Substitutions in a minibinder directed at a bacterial monooxygenase

The target was a monooxygenase from Pseudomonadota, or possibly one domain of it. Its binder-facing site consisted mainly of helices, together with a loop and several strand residues.

Target sequence: MITEYVLFDVPKTMTREQVVAGMRAVAPKWRAMPDLIRKTFVYDPDGGQTGAFYLWKNKAAAVRAHDAAWREGVLKNFGSVPVIRYFQTPLVVDNALQETIEEVSVA

Starting minibinder, 75 residues: SKERLKDYIRKYIGINFEAKELDEAALEAYMEALRQAALKHGGTEEEFKEVMSMVSKEELREVFLEMRDAFLAMF

Predicted complex (target, then binder):
């Protein structure tokens, strides 16, 4: 399992409410996304930043979702260069769903 | 032109992401939201009117939907 962290600035003209409306509008797309286990949308008001933590089955799926064209789109539309980081995820504890997910990462 | 309107939307706007289609009332609401966002962030009434005059109502609807989809792809 791979955790992908994505963060970027939204335009200063976008309100928190508009950002959250955008999150709601795309939620069905992400719910149907192959190889996506979890997406946690995040917003940081202390700089007007948004993004998500993604839990993917594999890194290839993450890279396809956030390719060079996507990064260029964030720059063109929001004037921001996204920060993207990848982490191996040996274990997940989810108390809301009463689940522990353990998966052996491919070496 | 459509490109001037797209650049204007990128400069001033959050778009209403909930509407799937822009009927006449929704289109007028998008235009008013764009106008208010521009005035709040240093734009002028004259600039808004100039940009709106460069496109037909059909072109305006097309650009708003295109820009909504472009912004939604970021999320």
């Amino acid at each position: 399992m791979i955790t992908e962290y994505v963060l970027f600035d939204v335009p200063k003209t976008m309100t928190r409410e508009q950002v959250v409306a955008g999150m709601r509008a795309v939620a069905p797309k992400w719910r149907a996304m192959p190889d996506l286990i979890r997406k946690t949308f995040v917003y940081d008001p202390d700089g007007g930043q948004t993004g998500a933590f993604y839990l993917w089955k594999n890194k290839a799926a993450a890279v396809r979702a956030h390719d060079a064209a996507w990064r260029e789109g964030v720059l063109k539309n929001f004037g921001s260069v996204p920060v993207i980081r990848y982490f191996q995820t040996p274990l997940v504890v989810d108390n809301a769903l009463q689940e522990t997910i353990e998966e052996v990462s491919v070496a | 032109s459509k490109e001037r309107l797209k650049d204007y939307i990128r400069k001033y706007i959050g778009i209403n992401f909930e509407a799937k289609e822009l009927d006449e009332a929704a289109l007028e609401a998008y235009m008013e939201a764009l106008r208010q966002a521009a005035l709040k962030h240093g734009g002028t009434e004259e600039e808004f009117k100039e940009v709106m005059s460069m496109v037909s109502k059909e072109e305006l609807r097309e650009v708003f939907l295109e820009m909504r989809d472009a912004f939604l792809a970021m999320f």

None of these binders was made or assayed, so every structure and binding effect described here is a computed prediction. Each candidate was derived from the best design at that point, called the working design, and compared with it.

The first candidate had valine in place of Ala73, a helix 4 residue that made a backbone hydrogen bond to target Trp70. Predicted binding remained comparable, and alanine was kept. The bond persisted, probably because it did not involve the binder's side chain. Binder Glu18 gained contact with target Ala21 and a salt bridge to target Arg24, without evident benefit.

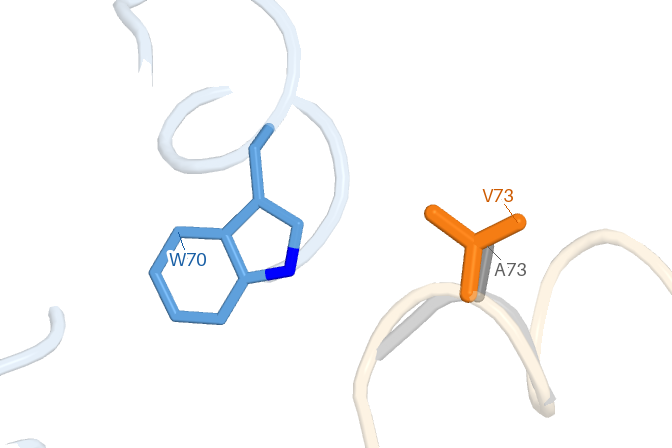
Valine (orange) in place of binder Ala73 (gray), beside target Trp70 (blue). Here and below, any dashes link polar atoms that lie close in one sampled model; a bond that most other predictions lack is treated as absent in the text.

The next candidate combined histidine in place of Tyr12 with proline in place of Phe75. Tyr12, in helix 1, made a backbone hydrogen bond to target Thr13. The C-terminal Phe75 lay against target Val19, Gly22, Val26 and Phe78, with backbone hydrogen bonds to Trp30 and Lys39. Against the working design, this variant lost heavily on predicted affinity and was dropped. No reliable bound arrangement emerged, so neither substitution could be singled out.

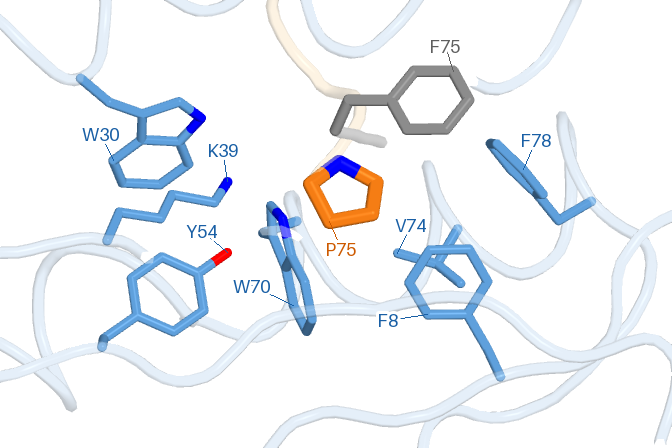
Proline in place of binder Phe75, with target residues including Trp30, Lys39 and Phe78.

Tyrosine in place of Phe75 added a hydroxyl to the ring occupying that largely nonpolar pocket. In the model, it appeared to leave the binder no better or worse at binding, and phenylalanine stayed. Tyrosine exchanged contact with target Phe78 for Met23 and added hydrogen bonds to Val19 and Tyr54, while binder Phe17 lost target Gln18 and Ala21. These gains and losses may have cancelled.

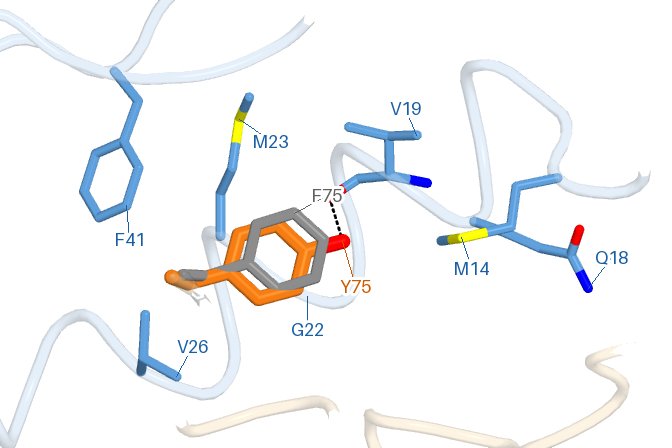
Tyrosine in place of binder Phe75, with target residues including Val19, Gly22, Met23 and Val26.

Glycine in place of Ile13 was paired with alanine in place of Met74. Ile13, in a loop, grazed target Thr13 and Met14, while Met74, in helix 4, rested on target Gly73, Val74 and Phe78. The prediction was enhanced binding, and both substitutions entered the working design. Gly13 only brushed target Thr13, and Ala74 sat against target Phe8 and Phe78. Binder Phe71 also reached target Met14, and binder Glu18 met target Ala21. Smaller side chains may have allowed a closer fit, although their contributions were not separated.

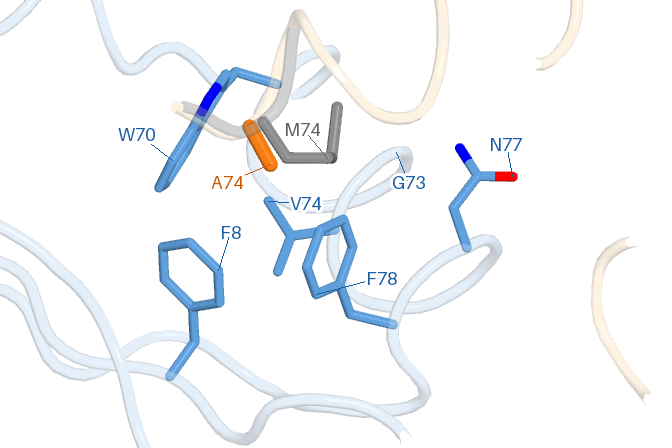
Alanine in place of binder Met74, with target residues including Phe8, Gly73, Val74 and Phe78.

Tyrosine was then put in place of Gly13, which had only marginal contact with target Thr13. Modelled binding deteriorated, and glycine was retained. The ring reached target Met14 and Gln18, but binder Ile15 lost a backbone hydrogen bond to Gln18, and binder Glu18 left target Ala21. A bulky residue here probably disturbed the rest of the loop.

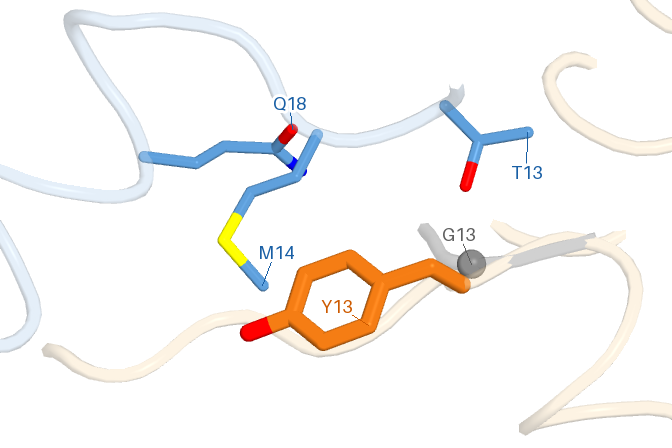
Tyrosine in place of binder Gly13, with target Thr13, Met14 and Gln18.

Another candidate had glutamine in place of Lys11, a helix 1 residue that scarcely reached target Thr13. It tied with the working design on predicted affinity and was not adopted. Glutamine was equally peripheral, suggesting that the positive charge mattered little.

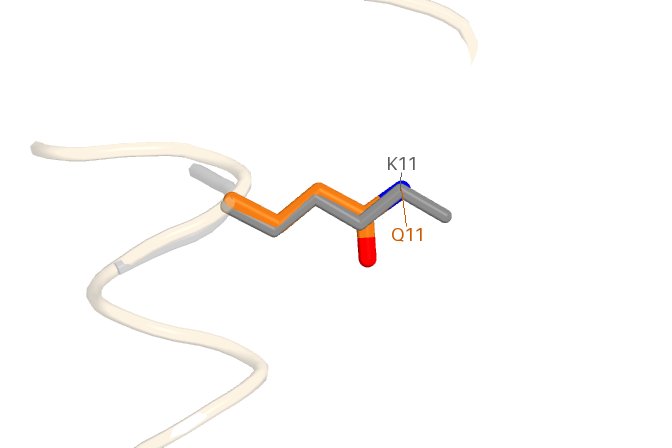
Glutamine in place of binder Lys11, with no target residue near enough to show.

Glutamate in place of Ala70 put a charge where helix 4 skimmed target Asn77. The modelled binder appeared to bind about as well as before, and alanine stayed. Despite its length, glutamate made no closer contact.

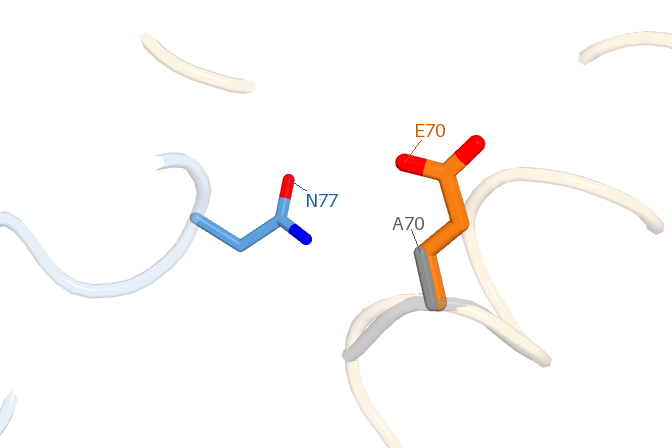
Glutamate in place of binder Ala70, beside target Asn77.

Serine was examined in place of Met67, another helix 4 residue at the fringe of target Asn77. The prediction was essentially unchanged binding, and methionine was kept. Serine made no lasting target contact, implying that the original one had contributed little.

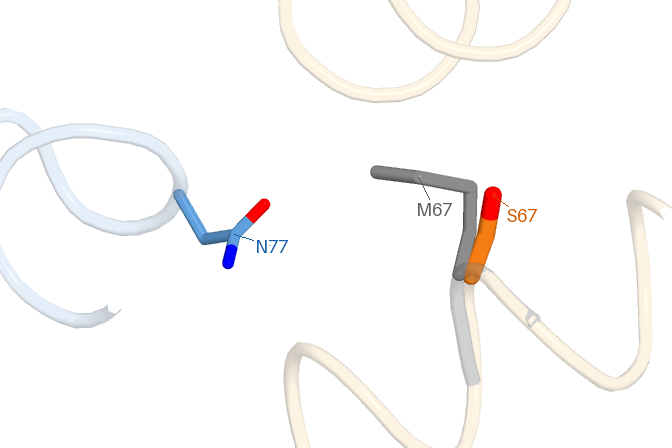
Serine in place of binder Met67, beside target Asn77.

Serine in place of Ala37 altered a helix 2 position with no persistent target contact. Predicted binding improved, and Ser37 joined the working design. Serine had no persistent partner on the target either, so the contacts did not explain the gain.

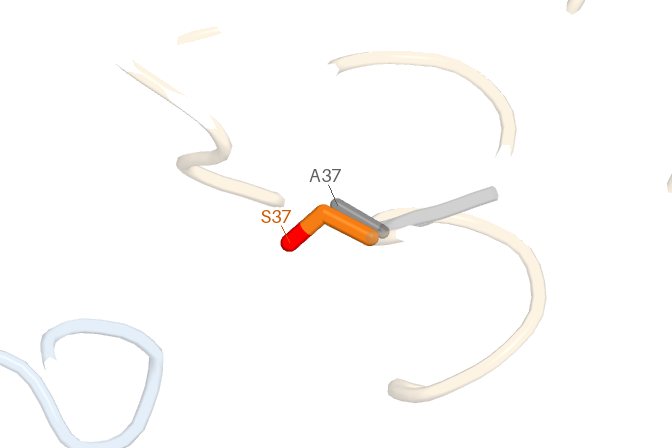
Serine in place of binder Ala37, with no target residue near enough to show.

Further along helix 2, phenylalanine was put in place of His41, which leaned on target Thr13. The variant matched the working design in computed affinity, and histidine remained. Phenylalanine preserved that contact and added target Lys12, suggesting that either ring could cover this edge of the site.

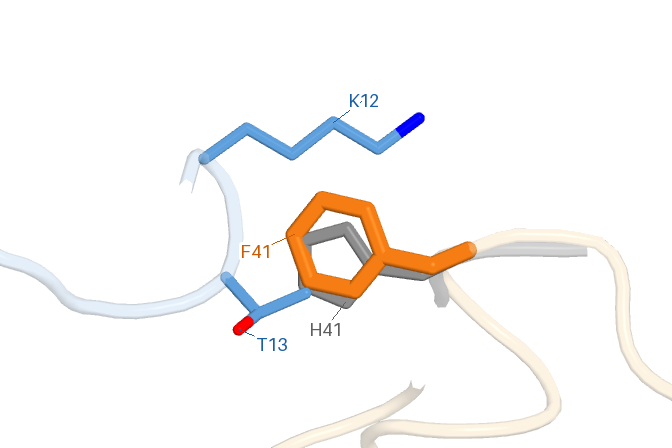
Phenylalanine in place of binder His41, with target Lys12 and Thr13.

Aspartate in place of His41 exchanged the ring on target Thr13 for a short acidic side chain. In the model, this left the binder worse at binding, and it was set aside. Aspartate held no stable target contact, probably because it lacked the reach and packing surface of histidine or phenylalanine.

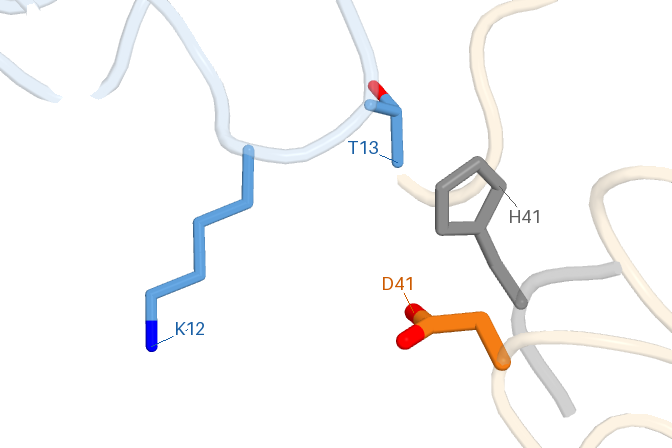
Aspartate in place of binder His41, with target Lys12 and Thr13.

Leucine in place of Arg10 came together with valine in place of Phe75. Arg10, in helix 1, hydrogen-bonded to target Asn77 and lay along target Lys76 despite their like charges. Phe75 contacted target Val19, Gly22, Val26 and Phe78. The prediction was greatly reduced binding, and neither substitution was kept. Leucine touched target Pro11 instead, while valine kept the terminal backbone hydrogen bonds but packed only against target Val26. Helix 4 contacts also shifted, with some gained, but binder Phe71, Leu72 and Ala74 lost target Asn77, Ala25 and Phe78, respectively. Both the missing arginine bond and an underfilled pocket may have contributed.

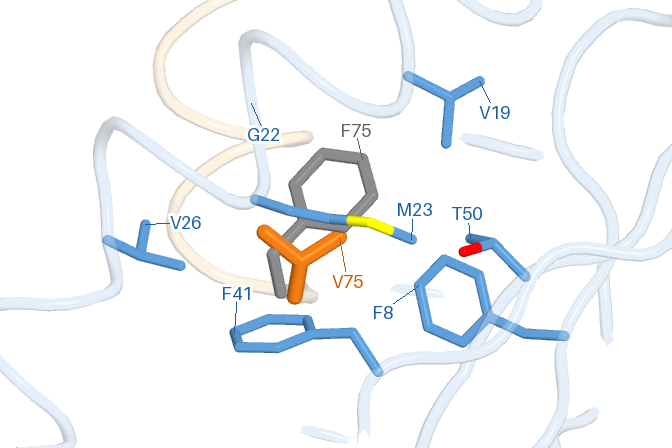
Valine in place of binder Phe75, with target residues including Val19, Gly22 and Val26.

Another pair comprised serine in place of Arg10, which engaged target Lys76 and Asn77, and leucine in place of Ala74, which adjoined target Phe8 and Phe78. Computed binding deteriorated sharply, and the working design stood. Serine had no sustained target contact, while leucine met target Gly73, Val74 and Phe78, as methionine had. Loss of the arginine, renewed bulk at position 74, or both could have been responsible.

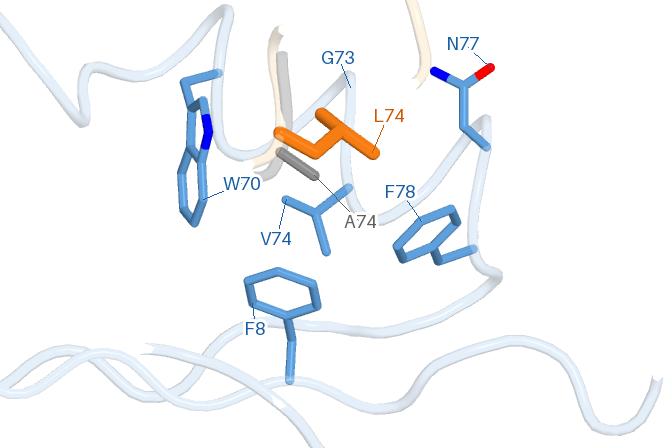
Leucine in place of binder Ala74, with target residues including Phe8, Gly73, Val74 and Phe78.

Phenylalanine was put in place of Ile15, a loop residue in light contact with target Gln18. This variant won on predicted affinity and became the working design. Phe15 spread across target Thr13, Met14 and Gln18, with a backbone hydrogen bond to Gln18. Its broad ring probably covered surface that isoleucine could not reach.

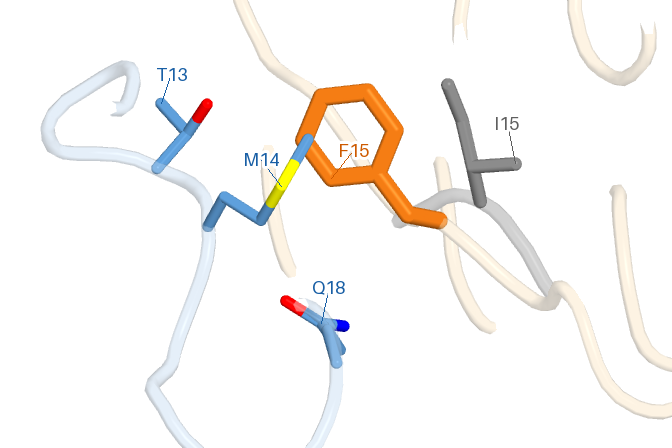
Phenylalanine in place of binder Ile15, with target Thr13, Met14 and Gln18.

In the same loop, valine was put in place of Phe17, which covered target Met14, Gln18, Ala21 and Gly22. The modelled binder appeared worse at binding, so Phe17 stayed. Valine reached only Ala21 and Gly22. Binder Phe15 also lost packing against target Thr13 and Gln18, and binder Phe71 lost target Asn77, suggesting that the ring had helped position other interface residues.

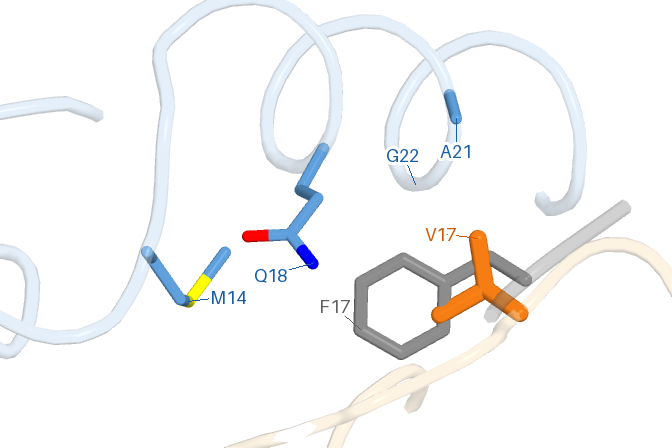
Valine in place of binder Phe17, with target Met14, Gln18, Ala21 and Gly22.

Valine was also examined in place of Ser37, which by then grazed target Thr13. The prediction was reduced binding, and serine was retained. Valine packed against Thr13 while binder Phe15 lost that contact, so the branched side chain may have displaced a more useful interaction.

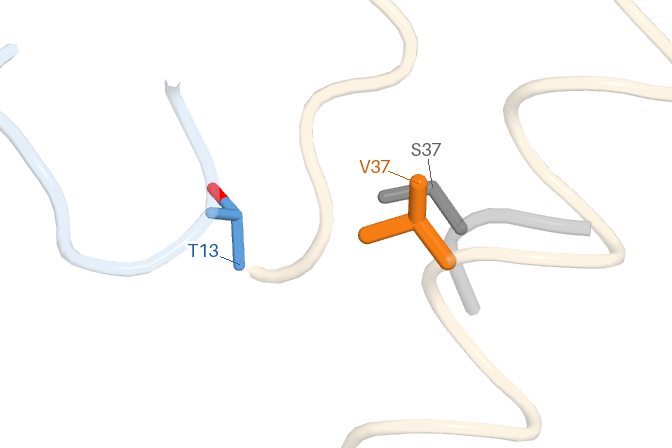
Valine in place of binder Ser37, beside target Thr13.

The best design overall carried glycine in place of Ile13, phenylalanine in place of Ile15, serine in place of Ala37 and alanine in place of Met74. It was predicted to bind far better than the starting design, and its interface was modelled with confidence.

Final sequence: SKERLKDYIRKYGGFNFEAKELDEAALEAYMEALRQSALKHGGTEEEFKEVMSMVSKEELREVFLEMRDAFLAAF

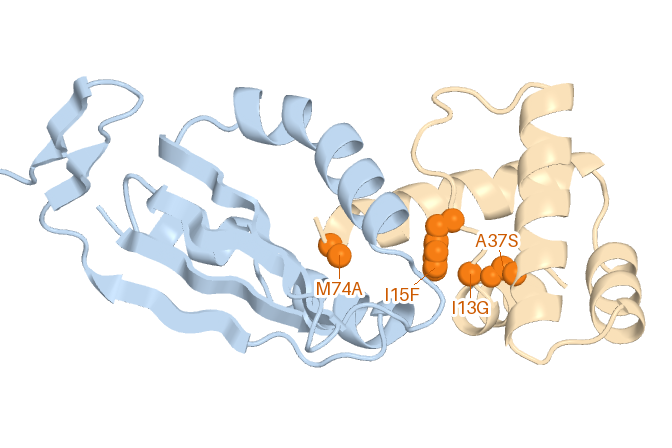
The final complex, with the target pale blue, the binder pale orange and side chains that differ from the start shown as orange spheres.

The predictions favored an aromatic residue, phenylalanine or tyrosine, at binder position 75, set against target Val19, Gly22 and Val26 with backbone hydrogen bonds to Trp30 and Lys39. They also favored phenylalanines at binder positions 15 and 17 over target Met14 and Gln18, and a ring at position 41 against target Thr13. Binder Phe71 and Leu72 supplied further packing but were never varied. The best design paired binder Arg10 with target Asn77 and a small Ala74 with target Phe8 and Phe78, although the evidence for both came only from double substitutions. Glycine suited binder position 13 and serine position 37, whereas positions 11, 67, 70 and 73 tolerated the changes tried. The predictions argued against tyrosine at 13, valine at 17 or 37 and aspartate at 41. Less directly, they also argued against losing Arg10, enlarging Ala74 or removing the aromatic ring at 75.